Student: One glutamate near the target's tail stands out: an arginine on the heavy-chain and a backbone stretch of the light-chain both hold it. The target is a DUF1858 domain-containing protein from Bacillota, and the binder is an antibody Fv. Both are numbered straight along each chain.
Target: MAKLLDLNLTILELTTTYPELVSVLKDLGFEKITDPRIIQTAGRIMTIPKGCRIRKISMETVKQTCIDHGFTIIEEG
Starting design: VH: EVQLQESGPGLVKPSQSLSLTCTVTGYSITGRSLWNWLRQLPGNKLEWMGYINYAGDTNYNPSLKRRISITRDTSKNQFFLQLNSVTTEDTATYYCARRDLLKLTGMDYWGQGTSVTVSS VL: DIQMTQTTSSLSASLGDRVTISCRASQDISGVLNWYQQKPDGTVKLLIYYANNLHSGVPSRFSGSGSGTDYSLTISNLDQDDIATYFCQQAYKRPSTFGGGTKLEIK

Folding the sequences together gives this model.
């Protein structure tokens, strides 16, 4: 089964389900994601699209990188 | 058990706004879910219109983005559709539906649907 | 937008039959496809999510398969309760889009 990365989930939820995602997102510019205090607070409300918008990170680059790491991107809506 | 029920006027005049309410029972709309509006146009054409999520954030179908607004009232456990500047092309059966973000399935609960006719 | 095509708009079968309903996407949707049942009274139920996962409470005679652009819903041992219109939905890329439906009738 492919690893499902639903963009509607919070960063806390995604990194809890897929711990390997922490290093992937850090390398993409989510620099504070390795701090457990940040994940347990801001990560409860932050989503990847919101983070990309705030930090001006390319959403398409993030999607492609996650796909390359075996994730299937879900944008259901 | 989660239940959704659409309500609102069945007849709307062209150029006016269509307003519908989805009343949710058995689950809080601030729970980890997406709260969708959809419509079924003539010819079995199901169209996703947009959603409001557990935190109040919205996403809309680009085809409707300039006319659609989805809002909520958490104290009444309701969310609302407003579609502005309607034409006869907006005649459809309108549905509200939940997508659970905890189980990560499709839309698992739907309202029964409400028919809206746009006519002078 | 990703176009979803159900080329068979109506299908007639007998009780106890096995039928297959097809759905094709205009591009690869990586298995992110759901199936819904719409009864004649308009009520809608989720049957299958992500191509082949049976939703809770749905009889095991329903199954889904497919990958890439081509997907199928199979209904075994047709029952009177299966009279409905069946829709596929891609949830891979926003906006989510639906097939045109396949109406199942029992002879």
């Amino acid at each position: 089964m492919a690893k499902l990365l639903d963009l509607n989930l919070t960063i806390l939820e995604l990194t809890t389900t897929y711990p390997e995602l922490v290093s992937v997102l850090k390398d993409l510019g989510f620099e504070k994601i390795t701090d457990p205090r940040i994940i347990q607070t801001a990560g409860r409300i932050m989503t990847i699209p919101k983070g990309c918008r705030i930090r001006k990170i390319s959403m398409e680059t993030v999607k492609q990188t996650c796909i390359d790491h075996g994730f299937t991107i879900i944008e259901e809506g | 058990e989660v239940q959704l029920q659409e309500s609102g006027p069945g007849l709307v005049k062209p150029s006016q706004s269509l307003s519908l309410t989805c009343t949710v029972t058995g689950y809080s709309i601030t729970g980890r879910s997406l709260w969708n509006w959809l419509r079924q146009l003539p010819g079995n054409k199901l169209e996703w219109m947009g959603y409001i999520n557990y935190a109040g954030d919205t996403n809309y179908n680009p085809s409707l983005k300039r006319r659609i607004s989805i809002t909520r009232d958490t104290s009444k456990n309701q969310f609302f559709l407003q579609l502005n500047s309607v034409t006869t092309e907006d005649t459809a059966t309108y549905y509200c539906a939940r997508r659970d973000l905890l189980k990560l399935t499709g839309m698992d609960y739907w309202g029964q649907g409400t028919s809206v006719t746009v006519s002078s | 937008d990703i176009q979803m095509t159900q080329t068979t708009s109506s299908l007639s079968a007998s009780l106890g039959d096995r039928v297959t309903i097809s759905c094709r996407a205009s591009q690869d949707i990586s298995g992110v496809l759901n199936w819904y049942q719409q009864k004649p009274d308009g009520t809608v139920k989720l049957l299958i999510y992500y191509a082949n996962n049976l939703h809770s409470g749905v009889p095991s005679r329903f199954s889904g398969s497919g990958s890439g652009t081509d997907y199928s819903l199979t209904i075994s041992n047709l029952d009177q309760d299966d009279i409905a219109t069946y829709f596929c939905q891609q949830a891979y890329k926003r906006p989510s889009t639906f097939g045109g439906g396949t109406k199942l009738e029992i002879k």

Tutor: That glutamate is the target's E76. Its neighbours E75 and G77 also meet the binder, as do a strand with L4 and D6, a loop with N8, L9 and T10, and the helix residues E13 and K50. One caution: the structures, and the direction of every binding change, are computed predictions that no measurement has confirmed.

Student: Round one pairs heavy-chain Y51→W, in CDR-H2, with light-chain N34→V, in CDR-L1. How would you characterise the binding outcome?

Tutor: Impaired binding, by prediction, so the starting design remains the best design so far. Y51 hydrogen-bonds to the target's N8 and packs against G77, while N34 only grazes E76. Neither replacement is placed clearly enough to read its contacts. Tryptophan's extra bulk may fit poorly, but the pairing leaves the blame unassigned.

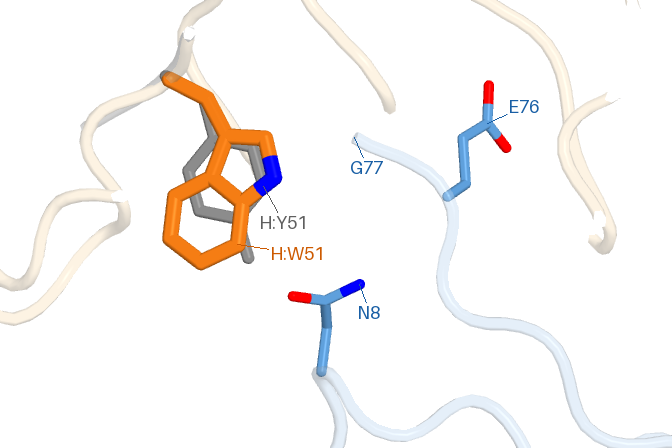
Heavy-chain Y51→W laid onto the earlier design's pose, with the old side chain gray, the new one orange and target residues N8, E76 and G77 blue. These views use one predicted model apiece and draw its polar contacts as dashes; the description keeps to bonds found in a majority of the models.

Student: Round two changes the same positions differently: heavy-chain Y51→F / light-chain N34→G. Is that a stronger binder than the best design so far, or a weaker one?

Tutor: Neither; it is predicted to bind equivalently, and the best design so far stands. F51 gives up the hydrogen bond to the target's N8 and keeps only light contact with N8, E76 and G77. G34 has no lasting contact. Phenylalanine keeps the aromatic ring, which may be why the pair is tolerated.

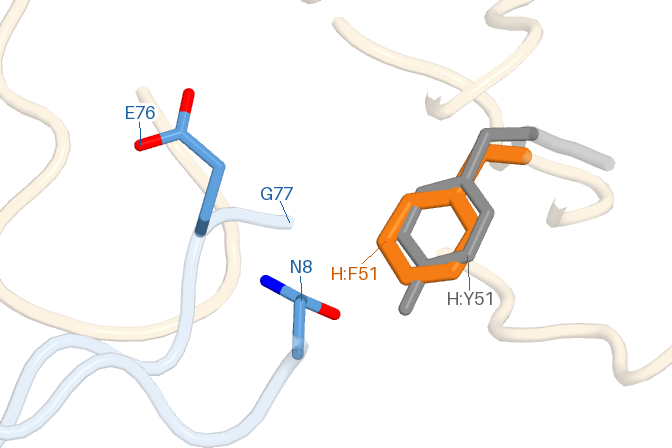
Heavy-chain Y51→F beside target residues N8, E76 and G77.

Student: Suppose heavy-chain D57→S, in CDR-H2, and light-chain S30→G, in CDR-L1, were introduced together. What would happen to binding?

Tutor: It would probably weaken, so neither mutation is carried forward. D57 forms a salt bridge with the target's K50; S30 merely brushes T72. The new residues have no clear modelled placement. Serine carries no charge to answer the lysine, a likely reason for the loss, though the glycine came along too.

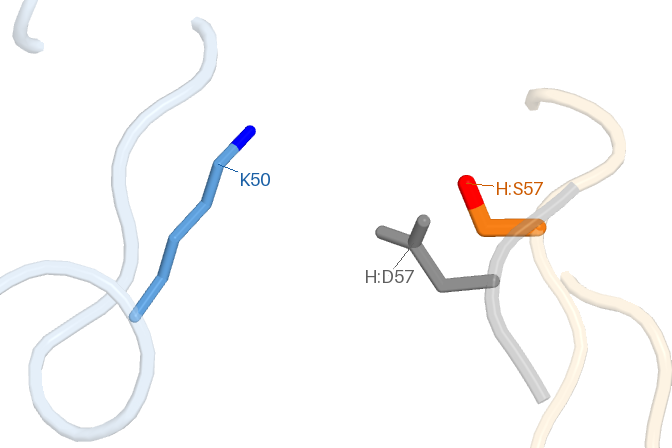
Heavy-chain D57→S facing target residue K50.

Student: Heavy-chain Y54→H, also in CDR-H2: keep or toss, binding-wise?

Tutor: Either; predicted binding is unaffected, and the best design so far keeps Y54. The tyrosine touches the target's N8 and T10 only lightly, and the histidine makes no stable contact. With so little contact at stake, a small effect is plausible.

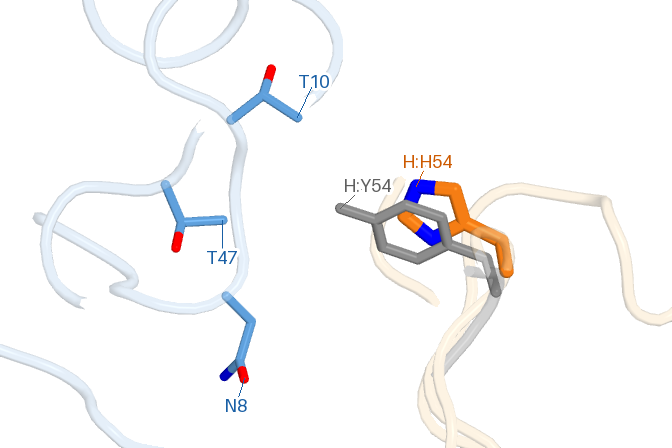
Heavy-chain Y54→H near target residues N8, T10 and T47.

Student: What is the expected affinity change for light-chain V32→Q, in CDR-L1?

Tutor: A decrease, so V32 stays. The valine packs against the target's I74, whereas the glutamine has no reliable modelled position. A polar side chain is probably a poor match for that greasy isoleucine, and here the mutation stands alone.

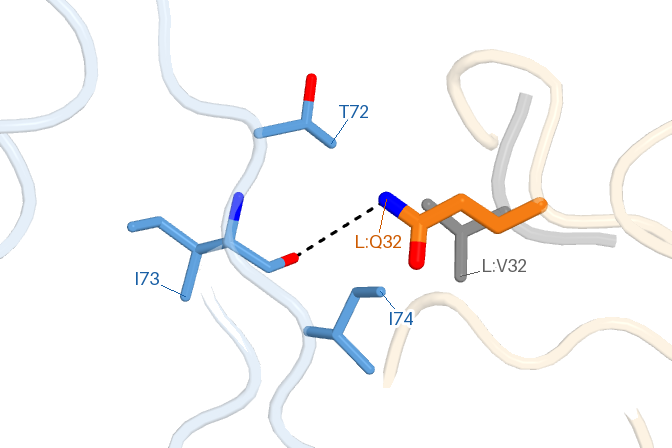
Light-chain V32→Q near target residues T72, I73 and I74.

Student: Following heavy-chain R99→F, in CDR-H3, how does the binder compare with the best design so far?

Tutor: It is predicted to bind worse, and R99 is kept. This is the arginine that holds E76, with salt bridges to both D6 and E76 on the target. Phenylalanine cannot pair with either charge, which likely explains the loss; its own placement is unclear.

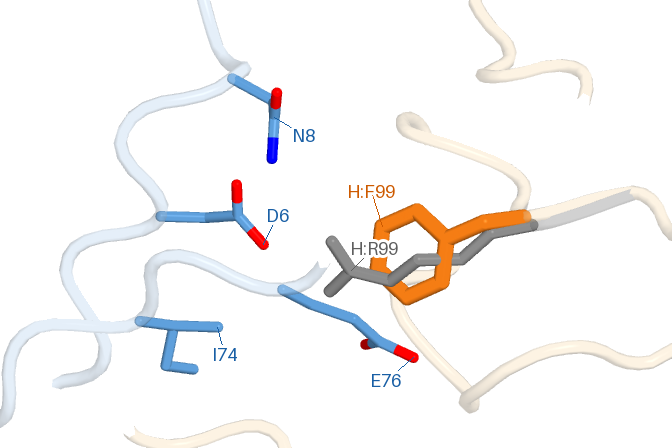
Heavy-chain R99→F laid onto the earlier design's pose, with target residues D6, N8, I74 and E76.

Student: Now light-chain Y92→L, in CDR-L3. How would you characterise its binding outcome?

Tutor: Improved binding, by prediction, and L92 is carried forward in a new best design so far. Y92 packs against the target's T72; L92 packs against I74 instead, and its backbone pairs with that of E75. Heavy-chain L101 loses its packing on L9. A greasy leucine probably suits I74 well.

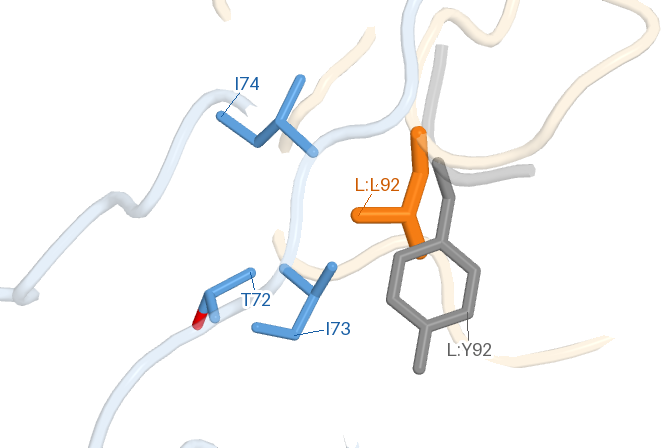
Light-chain Y92→L with target residues T72, I73 and I74.

Student: With L92 in place, the next round is heavy-chain Y54→F / T58→I, both in CDR-H2. A stronger binder or a weaker one?

Tutor: A stronger one, according to the prediction, and both mutations are carried forward. Y54 only skims the target's N8, T10 and T47, while F54 packs against T10. Residue 58 has no steady target contact before or after. Elsewhere, D57 adds packing on K50 and L101 regains L9. The firmer aromatic contact may help, but I58's share is unknown.

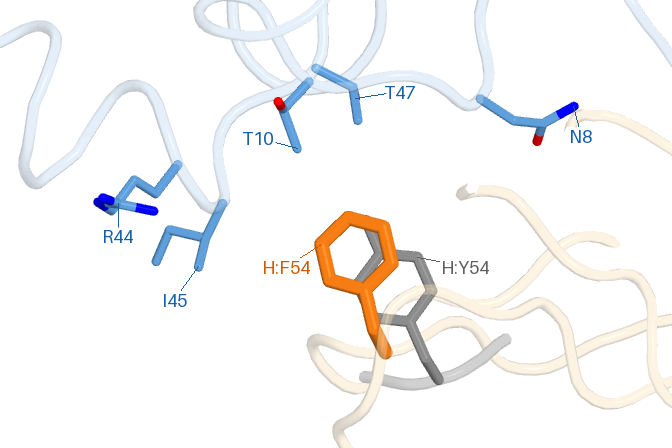
Heavy-chain Y54→F with target residues N8, T10, R44, I45 and T47.

Student: Suppose heavy-chain A55→V, in CDR-H2, and light-chain V32→M were added to that design. What then?

Tutor: Binding would probably weaken, so both are dropped. V55 gains packing on the target's I45, and M32 still packs on I74 as V32 did. Light-chain Y50 loses its packing on L4, and R94 trades its side-chain hydrogen bond to E75's backbone for a backbone-to-backbone one. These mixed changes don't settle which mutation costs more.

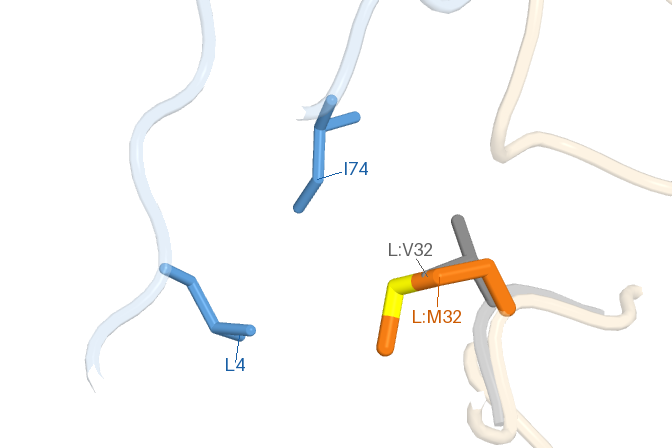
Light-chain V32→M with target residues L4 and I74.

Student: Light-chain Y50→K, in CDR-L2: keep or toss?

Tutor: Toss; predicted binding worsens greatly. Y50 packs against the target's L4, and K50 on the light-chain scarcely reaches it. Light-chain K93 gains a salt bridge with E75, but heavy-chain D57 loses its contacts with the target's K50, and L104 loses L9. Losing that charge pair may account for much of the drop.

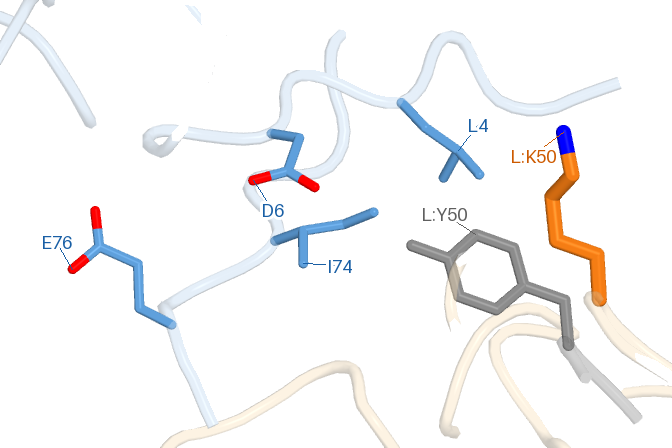
Light-chain Y50→K with target residues L4, D6, I74 and E76.

Student: What affinity change is expected for heavy-chain R32→K, in CDR-H1, with light-chain R94→L, in CDR-L3?

Tutor: A decrease, so both arginines stay. K32 keeps the salt bridge to the target's E13. L94 loses the side-chain hydrogen bond to E75's backbone, though its own backbone now bonds to E75 and it packs on E75 and E76. R99 even gains a bond to E76's backbone. An uncharged leucine beside two glutamates may be the weak point, but this round can't isolate it.

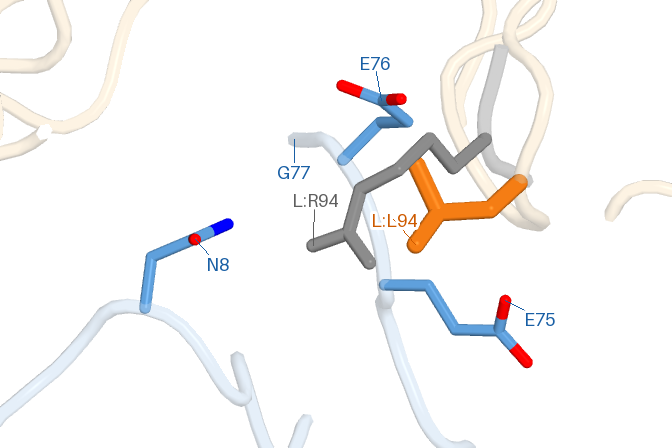
Light-chain R94→L with target residues N8, E75, E76 and G77.

Student: Following heavy-chain Y51→M, how does the binder compare with the best design so far?

Tutor: It is predicted to bind comparably, so Y51 remains. M51 loses the hydrogen bond to the target's N8 but still packs against G77. That kept packing may offset the lost bond.

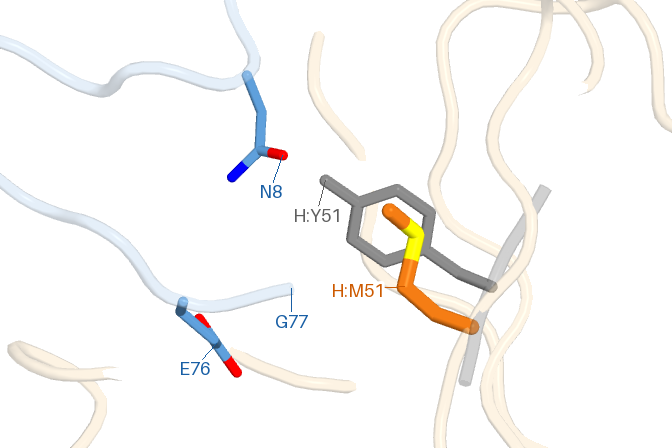
Heavy-chain Y51→M near target residues N8, E76 and G77.

Student: Characterise heavy-chain L34→H, in CDR-H1, combined with D57→Q.

Tutor: Severely impaired binding, by prediction, and neither is kept. L34 packs on the target's N8, and D57 both packs on K50 and forms a salt bridge with it. Neither new side chain is placed with confidence. Glutamine is neutral, so losing the charge pair is a likely contributor, with the histidine's share unresolved.

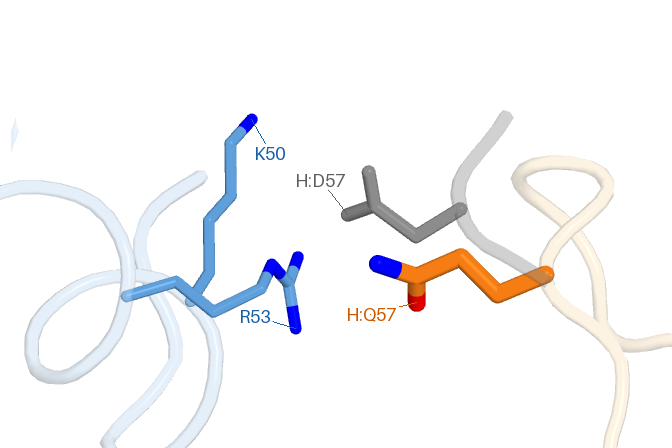
Heavy-chain D57→Q near target residues K50 and R53.

Student: Heavy-chain R32→K returns, now with light-chain Y50→R. Stronger or weaker?

Tutor: Stronger, by prediction, and both mutations join the best design so far. K32 holds the salt bridge to the target's E13, while R50 just grazes L4, which Y50 had packed against. Elsewhere, R99 gains hydrogen bonds to the backbones of E76 and G77, and light-chain A91 gains a backbone pairing with G77. That firmer hold on the tail may explain the gain, but the two mutations can't be separated.

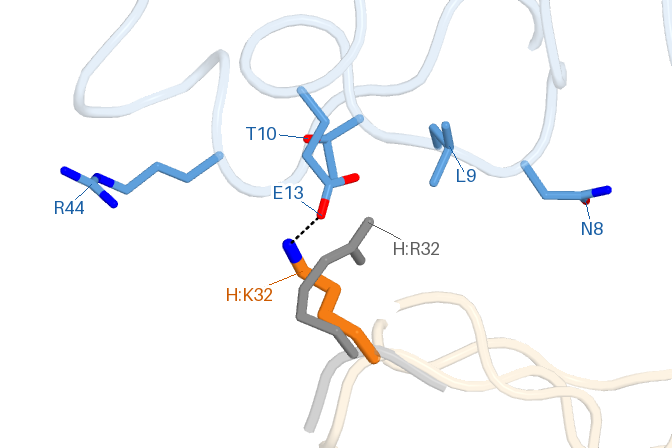
Heavy-chain R32→K with target residues N8, L9, T10, E13 and R44.

Student: Suppose light-chain P95→H, in CDR-L3, were introduced into this design.

Tutor: Binding would probably weaken greatly, so P95 stays. Both the proline and the histidine touch the target's E76 only lightly, so the contacts don't explain the size of the drop.

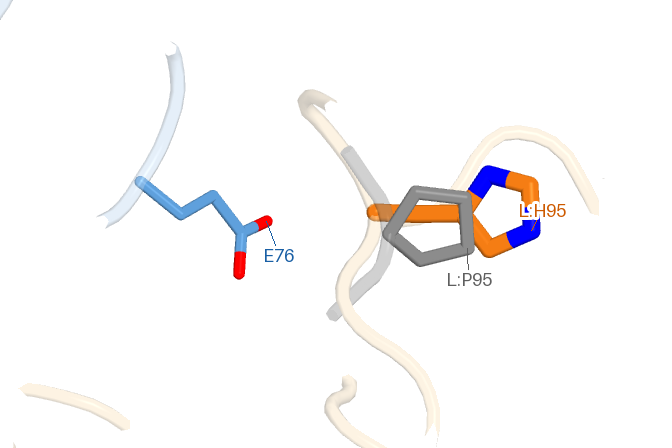
Light-chain P95→H beside target residue E76.

Student: Heavy-chain F54→L / L101→H, in CDR-H2 and CDR-H3: keep or toss?

Tutor: Toss; a large loss is predicted. L54 has no steady contact, where F54 packed on the target's T10. H101 stays on L9 and gains packing and a hydrogen bond with E13, but gives up N8. R99 loses its bond to G77's backbone, L104 loses L9, and A91 loses its backbone pairing with E76. The new polar bond apparently doesn't repay those losses, and the mutations can't be ranked.

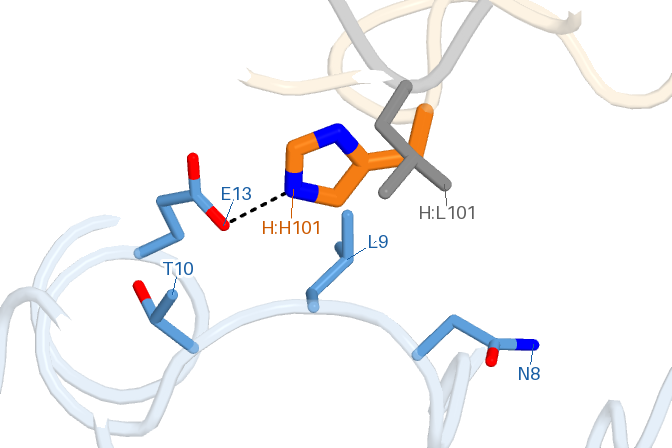
Heavy-chain L101→H with target residues N8, L9, T10 and E13.

Student: What is the expected affinity change for heavy-chain K32→R with light-chain L92→Q?

Tutor: A decrease, so K32 and L92 stay. R32 keeps the salt bridge to the target's E13, and Q92 keeps the backbone pairing with E75 but loses packing on I74. R99 also loses its bonds to the backbones of E76 and G77, and D57 its packing on K50. New packing by L104 on D6 and R50 on L4 doesn't make up for it. Polar glutamine probably suits I74 less than leucine does.

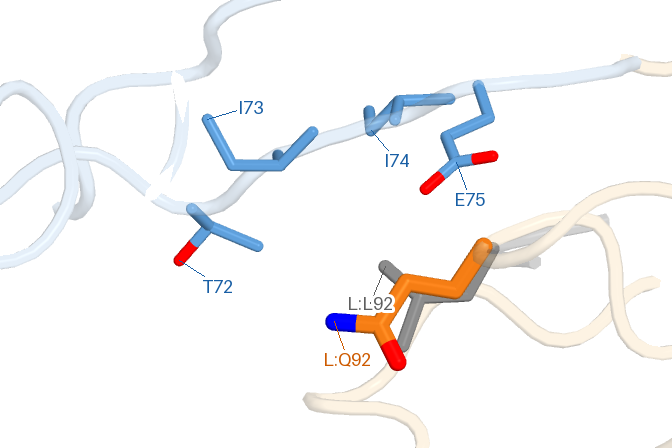
Light-chain L92→Q with target residues T72, I73, I74 and E75.

Student: And following heavy-chain K32→R / F54→Y, how does the binder compare?

Tutor: It is predicted to bind far worse, so both are rejected. R32 again keeps E13. Y54 gains a hydrogen bond to the backbone of the target's N8 but loses T10; Y51 and N53 also gain contacts with N8. Meanwhile D57 loses packing on K50, light-chain V32 loses I74, and L104 swaps L9 for L4. The lost packing may outweigh the new polar contacts, though the contacts don't say which mutation matters more.

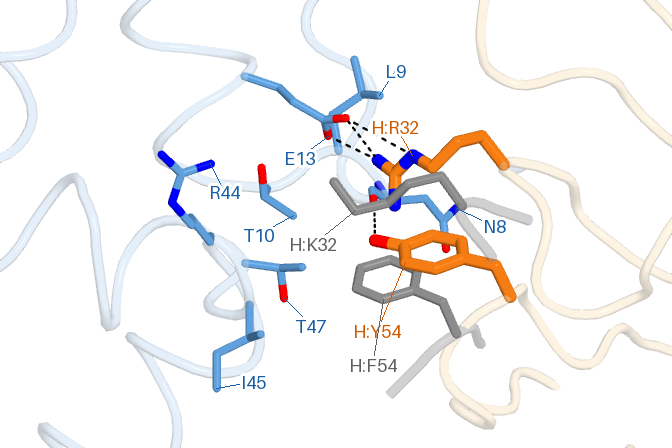
Heavy-chain K32→R / F54→Y with target residues N8, L9, T10, E13, R44, I45 and T47.

Student: Which design finishes on top?

Tutor: The one carrying heavy-chain R32→K, Y54→F and T58→I with light-chain Y50→R and Y92→L. It is predicted to bind far better than the starting design.
Final design: VH: EVQLQESGPGLVKPSQSLSLTCTVTGYSITGKSLWNWLRQLPGNKLEWMGYINFAGDINYNPSLKRRISITRDTSKNQFFLQLNSVTTEDTATYYCARRDLLKLTGMDYWGQGTSVTVSS VL: DIQMTQTTSSLSASLGDRVTISCRASQDISGVLNWYQQKPDGTVKLLIYRANNLHSGVPSRFSGSGSGTDYSLTISNLDQDDIATYFCQQALKRPSTFGGGTKLEIK

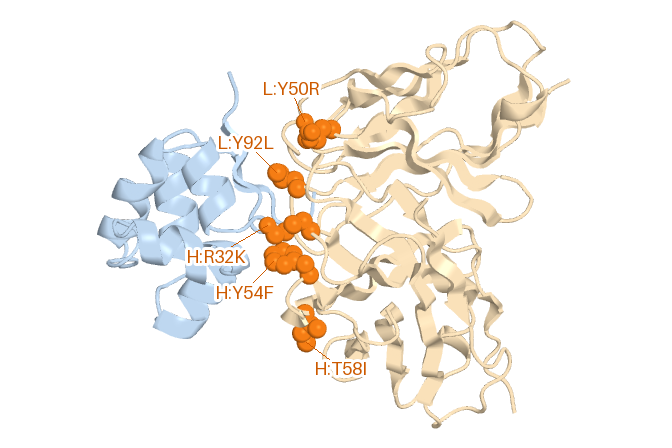
The whole final complex, with the target pale blue, the binder pale orange and the side chains that differ from the start shown as orange spheres.

Student: So what does this target want from a binder?

Tutor: The predictions favor matching its charges first. Keep heavy-chain R99 for the acidic D6 and E76, and an acid at heavy-chain 57 for K50; both neutral replacements there came with losses, though always alongside another mutation. Heavy-chain 32 needs a positive charge for E13. Lysine and arginine both make that bridge, and their ranking is unsettled because they were never compared alone.

Next, give I74 greasy partners: leucine at light-chain 92 and valine at 32, avoiding glutamine at either. On the heavy-chain, phenylalanine at 54 looks favorable for T10, and leucines at 34 and 101 suit the N8 and L9 loop, though the evidence against their replacements comes from paired mutations. Position 51 is more forgiving: phenylalanine and methionine are tolerated, while tryptophan is doubtful.

Finally, protect the light-chain loop that holds the tail. Keep P95, and be wary of replacing R94. At light-chain 50, lysine alone looks harmful, yet arginine works alongside heavy-chain K32, so positive charge there isn't a rule in itself. A new hydrogen bond is a poor trade if it costs the packing and charge pairs around it.